# Fitting an antibody to a bacterial DUF3303 protein

A tyrosine, set just past a glycine turn between two helices, marks the site an antibody Fv approaches on a bacterial DUF3303 domain-containing protein. All structures and binding outcomes here are computer predictions, not measurements.

Target sequence: MDRYLIVSPHTVEECKKAIHQVHALGYITHFDWGCAVGDHTGWAIIEADSEAEALLVVPSFERPKARAVRLKKFSPEEVRGMHAAS

Starting antibody: VH: EVQLQQPGPVLVKPGPSVKISCKASGFTDTDNFLHWVKQSHGKSLEWIGLVELLDGVTYYNQQFKGKATLTVDTSSSTAYMDLNSLTSEDSAVYYCTRLVFFPDDTDVWGTGTTVTVSS VL: QIVLTQSPALMAASPGEKVTITCSVSSSSKKPIPHWYQQKSETSPKPWIYGTSNLISGVPVRFSGSGSGTSYSLTISSMEAEDAATYYCQQYSYLLLTFGGGTKLEIK

Folding the sequences together gives this model.
């Protein structure tokens, strides 16, 4: 299971429907929204087994425009090892 | 208002499949998710999955992939659940439901369809 | 996977007794906020408590809900005969709707 950043853009006209449907899918508490600053995008960090599974948190009408980005968290130890290996 | 109509009890034989309907009304384009729930006698409730009534998009509980197939006839707003390869473990009450996560709105449950798989 | 474990599975109470039913959640990292359902014989489950502590309209005030993290409870301050039912906790996160095993509450 990996962590994915969800990036779900929408139009200003779609905002209410997108927010409502994210809630109806059970994910409203995982999403942050840019609407207050005019960036009509929802973001979430989701644990999933694949990119396709992670995108299921996005309502289907918006899913074609969404992206799931597989994330890697680096430890201080891993950072130190990068410099030693190069 | 949301209304859900399910058929009465069904008696079936092991092996083939059964298709259970849920006639839905009162859903909107923002609130069009219909869930299916199984309740076996003496067991807890098990979520099977959901379907979007307007376009037929489905989401499954992993435990029910391969056992249940969820479809919708969008022209009649009728959802269907098809259970395949029937065994006695499939004998249960099957509910279609509109689940709501707001305190001032309430769930709507169908009356349930009892499926009995006779050996 | 999120597992909801209810305790006890079965209990009985006399009229006027305080009743407490518990729901343990296997993981708090998904920020579960359990709901409660009441089910009486031969009927569909009814929503009872929303979001841990908010009573659904029409639910008697003798009912309350509480909890946080992995431990949640439903309490009846003074048992009445009409409260005999099976109670389920439920959560919905990660496109996975999960119910607890239920607590059957009987009147003595």

Numbering is sequential along each chain. Each variant is compared with its parent, the best design so far.

## The third loops of both chains

The first variant changes heavy phenylalanine 102 to tryptophan and light tyrosine 94 to aspartate. The phenylalanine touches target His23, and the tyrosine lies against target Tyr27, His30 and Ile46. Modeled together, the changes appear to impair binding. The tryptophan adds a hydrogen bond to target His20, but the aspartate only grazes the surface, and light Ser93 loses its bond to target His30. Lost aromatic packing may contribute, though neither change is isolated.

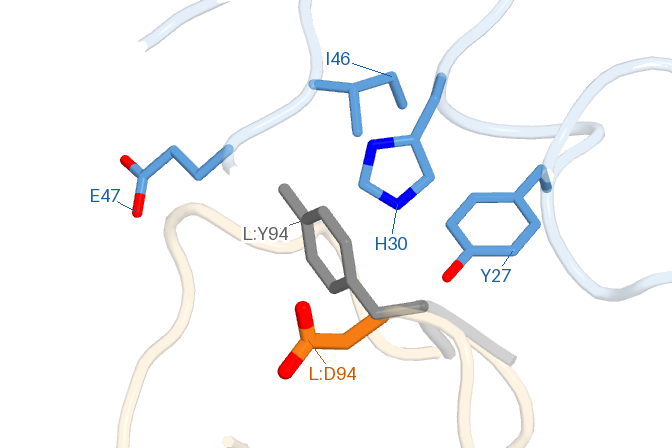
Light tyrosine 94 (gray) to aspartate (orange), with target Tyr27, His30, Ile46 and Glu47 in blue. Only one of the repeated predictions is pictured each time, with dashes for its possible hydrogen bonds; the text counts only contacts that most of the models share.

Changing heavy phenylalanine 101 to glutamine alters a residue whose backbone hydrogen-bonds to target His23. Predicted binding seems weaker than the parent's. The glutamine meets target Gly26 and the antibody shifts, losing contacts with target Ser60 and Leu56 that new salt bridges from light Lys30 apparently cannot replace.

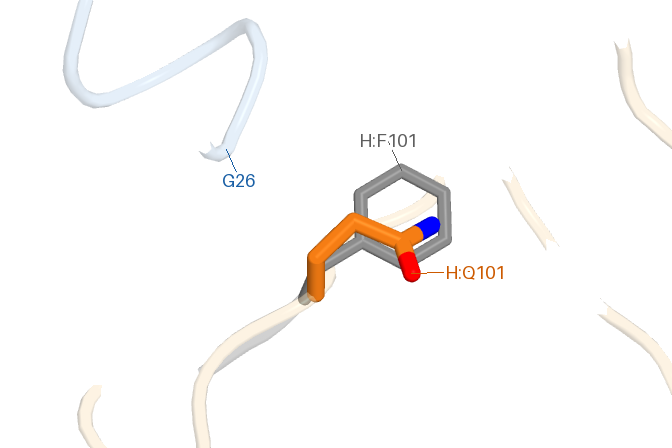
Heavy phenylalanine 101 to glutamine near target Gly26, the parent overlaid on the new pose.

Next comes light serine 93 to aspartate, where the serine hydrogen-bonds to target His30. With this change, the antibody is predicted to bind more tightly. The aspartate keeps the bond and nestles against the histidine, while light Tyr94 gains a backbone bond to target Gly26. A carboxylate plausibly partners histidine better than a hydroxyl does. This variant becomes the parent.

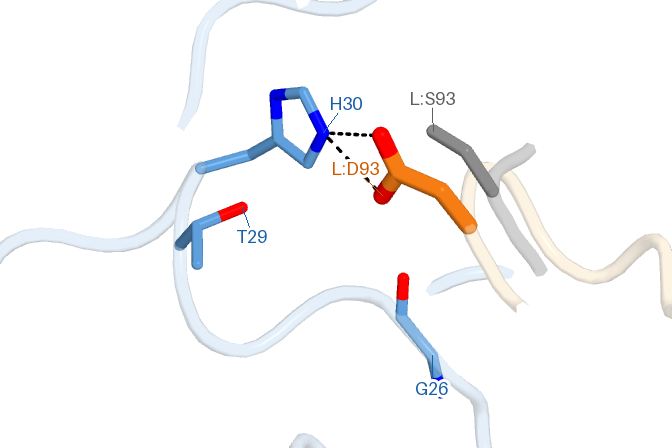
Light serine 93 to aspartate, with target Gly26, Thr29 and His30.

Light tyrosine 92 to lysine replaces a ring that covers target Ala24, Leu25 and Gly26 and bonds to the alanine's backbone. Computed affinity probably sinks far below the parent's. The lysine reaches target Tyr27 and the Leu25 backbone, but heavy-chain contacts disappear, suggesting a disturbance that spreads across the interface.

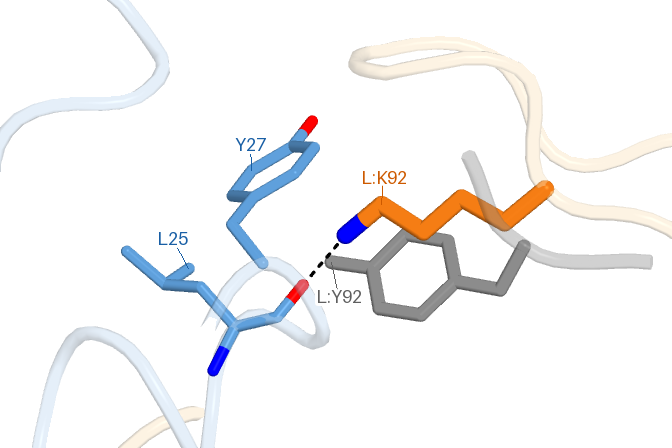
Light tyrosine 92 to lysine near target Leu25 and Tyr27, the parent overlaid on the new pose.

Light leucine 95 to glutamate alters a side chain resting on target Leu25 and Tyr27. As modeled, it appears to impair binding severely. The glutamate finds no lasting contact, probably because this hydrophobic patch cannot repay the cost of stripping water from a charge.

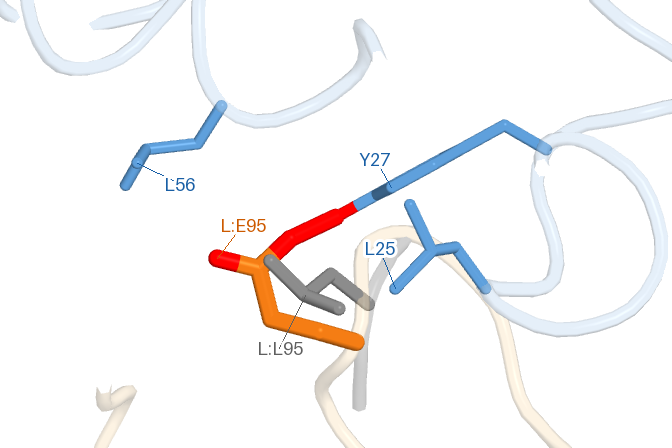
Light leucine 95 to glutamate, with target Leu25, Tyr27 and Leu56.

## The first and second heavy loops

Heavy phenylalanine 33 to serine replaces a ring lying across target Gln21, Ala24 and Leu25. Predicted binding strength seems far lower than the parent's, and no reliable placement emerges. A small polar residue presumably cannot cover this largely nonpolar helix face.

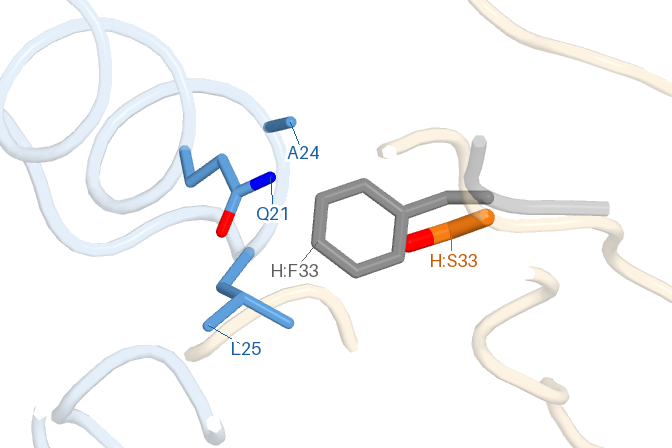
Heavy phenylalanine 33 to serine on the parent's pose, with target Gln21, Ala24 and Leu25.

Another variant combines heavy aspartate 55 to glycine with heavy tyrosine 59 to asparagine. The aspartate bonds to target Ser60; the tyrosine touches target Leu25 and Leu56 and bonds to Arg63. With both changes, the antibody is expected to bind much more loosely. Its position becomes uncertain, and either change could be responsible.

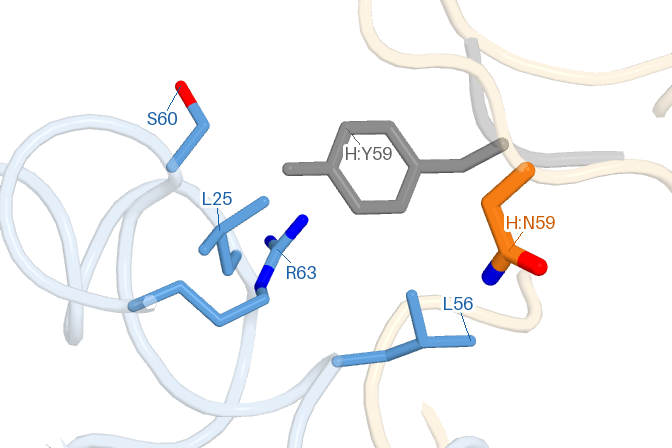
Heavy tyrosine 59 to asparagine on the parent's pose, with target Leu25, Leu56, Ser60 and Arg63.

## The light chain at the glycine turn

Light leucine 95 to isoleucine reshapes the side chain touching target Leu25 and Tyr27. Modeled affinity probably falls below the parent's. The isoleucine keeps target Tyr27 but trades Leu25 for Leu56, and heavy Tyr59 also leaves target Leu25. Shape seems to matter alongside hydrophobicity.

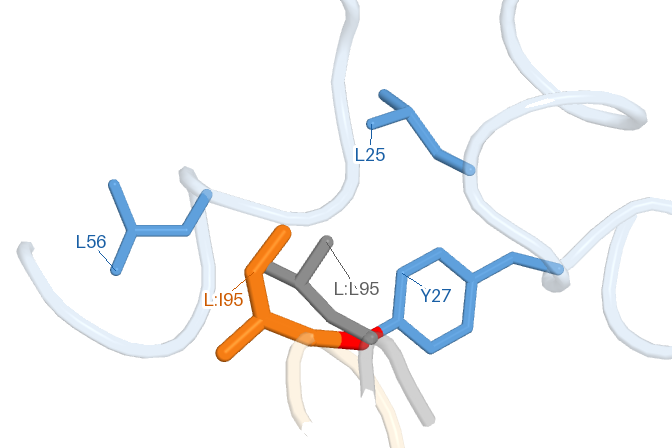
Light leucine 95 to isoleucine, with target Leu25, Tyr27 and Leu56.

Light tyrosine 92 to arginine is paired with light tyrosine 94 to aspartate. The first ring covers target Ala24 through Gly26, the second target Tyr27 and His30. The modeled pair appears to enhance binding. The antibody shifts: the aspartate hydrogen-bonds to target Thr29 and His30, while the arginine only brushes the surface. Heavy Glu52 gains a salt bridge to target Arg63 as heavy Asp29 and Thr30 lose contacts. The new seating may explain why light Asp94, earlier part of a losing pair, now fits. Both changes carry forward, sharing the credit.

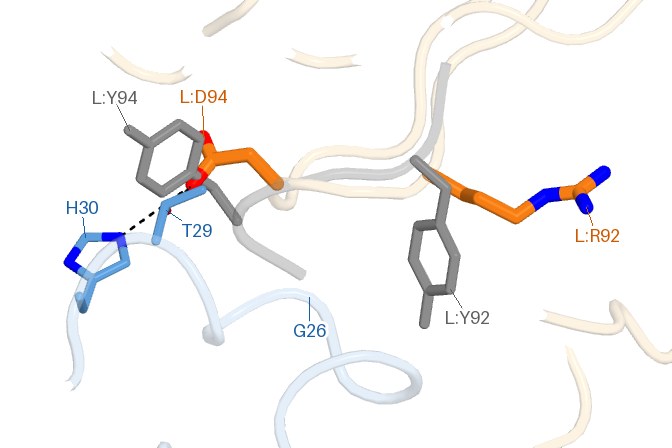
Light tyrosines 92 to arginine and 94 to aspartate near target Gly26, Thr29 and His30, the parent overlaid on the new pose.

Light leucine 95 to glutamine replaces a residue now spanning target Leu25, Gly26 and Tyr27. Computed binding seems weaker than the new parent's. The backbone bond to target Gly26 survives, but contact with Leu25 goes, a likely cost shared with glutamate and isoleucine.

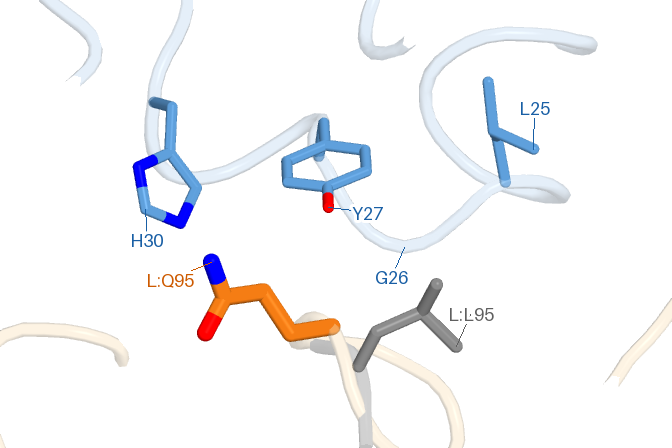
Light leucine 95 to glutamine, with target Leu25, Gly26, Tyr27 and His30.

## The heavy loops across the target helices

Heavy aspartate 55 to lysine reverses a charge that bonds to target Ser60 and now pairs with Arg63. With lysine in place, the antibody is predicted to bind far more loosely. No dependable arrangement appears, plausibly because lysine and arginine repel.

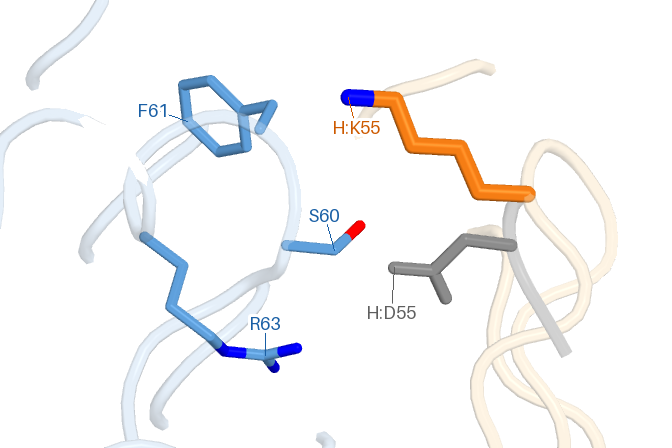
Heavy aspartate 55 to lysine, with target Ser60, Phe61 and Arg63.

Heavy phenylalanine 102 to leucine swaps a ring now leaning on target His20. Predicted affinity probably stays level with the parent's. Leucine makes the same contact, so aromaticity seems unnecessary here. The parent is retained.

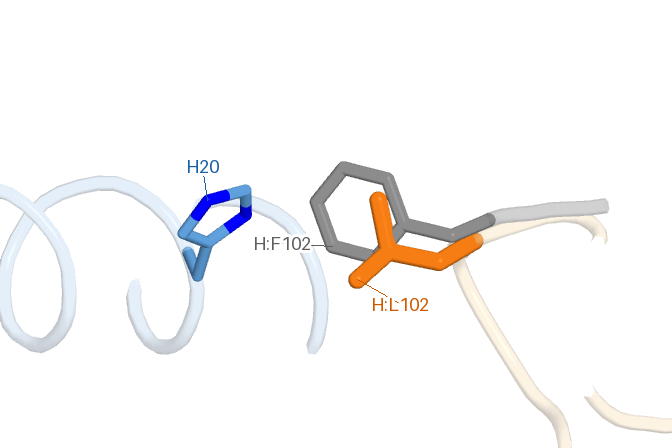
Heavy phenylalanine 102 to leucine, with target His20.

Heavy threonine 30 to isoleucine alters a residue currently without a stable target partner. In the model, it appears to impair binding. The isoleucine and heavy Asp29 engage target Lys17 and Gln21, while heavy Glu52 and Leu54 lose their packing against target Ser60. Contacts gained at one edge may cost better ones elsewhere.

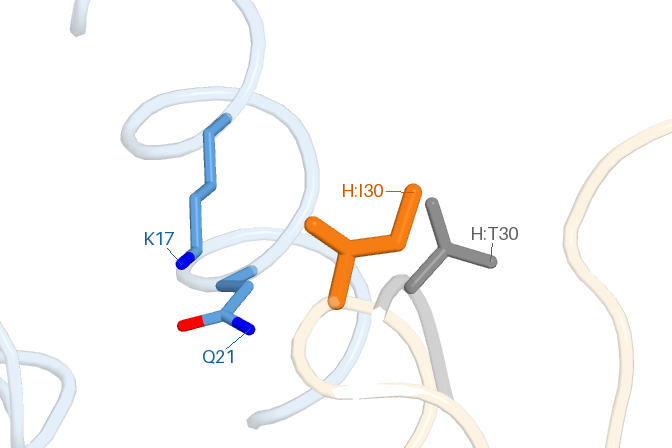
Heavy threonine 30 to isoleucine, with target Lys17 and Gln21.

## Around target Ser60 and Arg63

Heavy glutamate 52 to glutamine neutralizes a residue that hydrogen-bonds to target Ser60 and pairs with Arg63. Modeled binding strength seems far below the parent's. Glutamine keeps the hydrogen bonds but loses the salt bridge and close packing. Since the two residues are similar in size, charge is the likely difference.

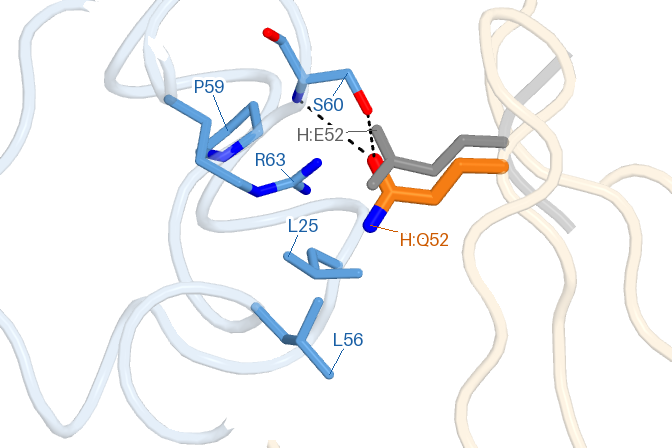
Heavy glutamate 52 to glutamine, with target Pro59, Ser60 and Arg63.

Heavy glutamate 52 to tyrosine puts a ring at those same contacts. Once it is introduced, the antibody is expected to bind much more loosely. It cannot be placed with confidence; added bulk may compound the missing charge.

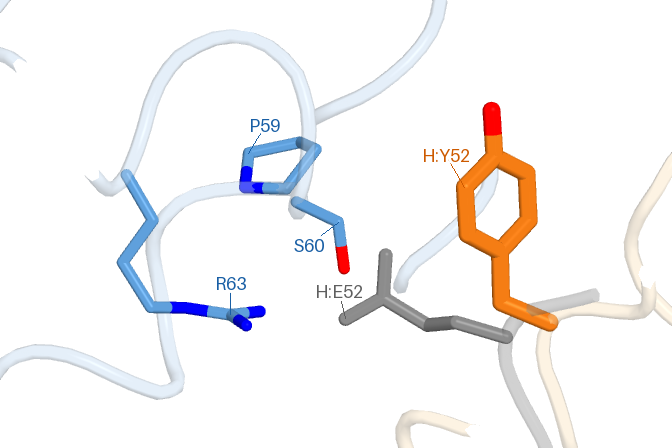
Heavy glutamate 52 to tyrosine on the parent's pose, with target Pro59, Ser60 and Arg63.

Heavy tyrosine 59 to valine shortens a residue that touches target Leu25 and Leu56 and bonds to Arg63 and the Leu56 backbone. Computed affinity probably drops below the parent's. Valine merely skims the hydrophobic patch, presumably lacking the reach, and has no hydroxyl for either bond.

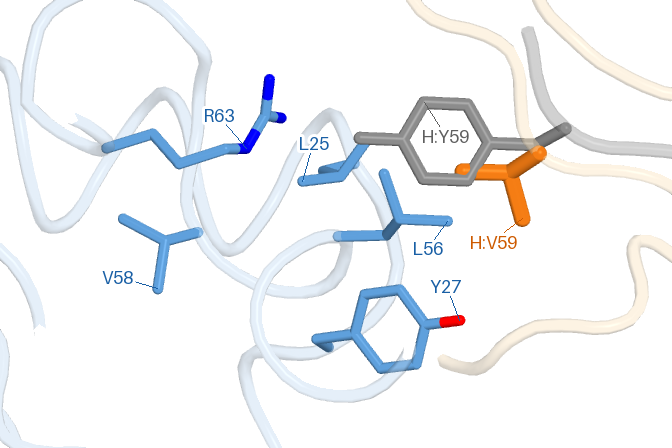
Heavy tyrosine 59 to valine, with target Leu25, Tyr27, Leu56 and Arg63.

## The first heavy and third light loops

Heavy threonine 30 to isoleucine is combined with light leucine 95 to glutamine. The threonine has no steady partner, and the leucine spans target Leu25 through Tyr27. Modeled together, they appear to impair binding greatly. The isoleucine reaches target Lys17, His20 and Gln21, and the glutamine bonds to target His30, but heavy Glu52 loses its bridge to target Arg63. That loss may explain why the pair fares worse than either change alone.

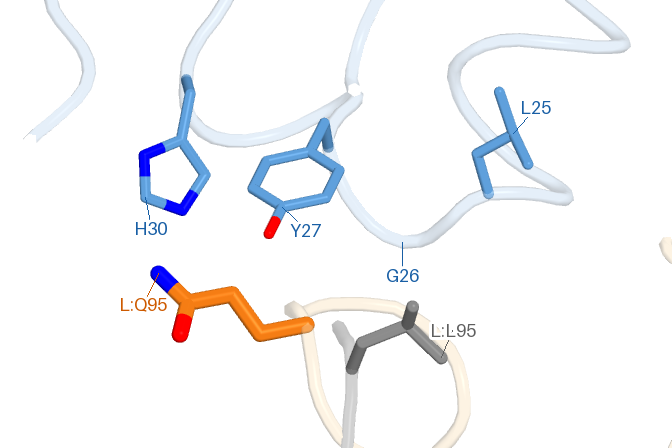
Light leucine 95 to glutamine in the paired variant, with target Leu25, Gly26, Tyr27 and His30.

## The whole interface

The best design carries light Arg92, Asp93 and Asp94. It is predicted to bind far better than the starting antibody, with moderate confidence in its interface.

Final antibody: VH: EVQLQQPGPVLVKPGPSVKISCKASGFTDTDNFLHWVKQSHGKSLEWIGLVELLDGVTYYNQQFKGKATLTVDTSSSTAYMDLNSLTSEDSAVYYCTRLVFFPDDTDVWGTGTTVTVSS VL: QIVLTQSPALMAASPGEKVTITCSVSSSSKKPIPHWYQQKSETSPKPWIYGTSNLISGVPVRFSGSGSGTSYSLTISSMEAEDAATYYCQQRDDLLLTFGGGTKLEIK

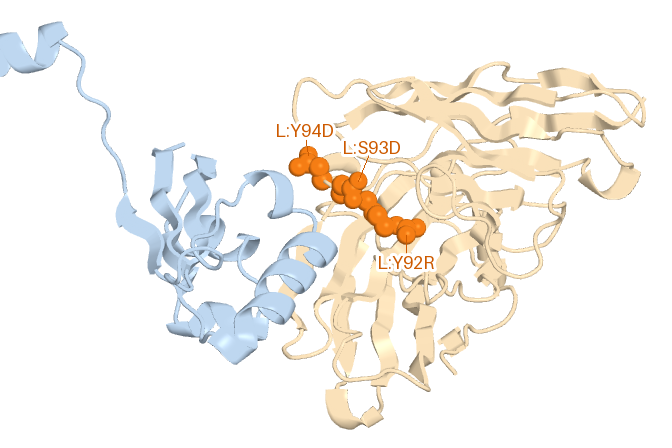
The final complex, target pale blue and antibody pale orange, with changed side chains as orange spheres.

The predictions favor a hydrophobic center flanked by acids. Heavy Phe33, heavy Tyr59 and light Leu95 surround target Leu25, with rings preferred at the first two positions and leucine at the third. On one flank, heavy Glu52 and Asp55 supply negative charge to target Ser60 and Arg63. On the other, light Asp93 bonds to target His23 in the final pose, and light Asp94 to target Thr29 and His30, though light Asp94 has succeeded only alongside light Arg92 and Asp93. Heavy position 102 accepts phenylalanine or leucine.

The predictions argue against shrinking the central residues or making them polar, removing the acids facing target Arg63, and placing lysine at light 92, glutamine at heavy 101 or isoleucine at heavy 30.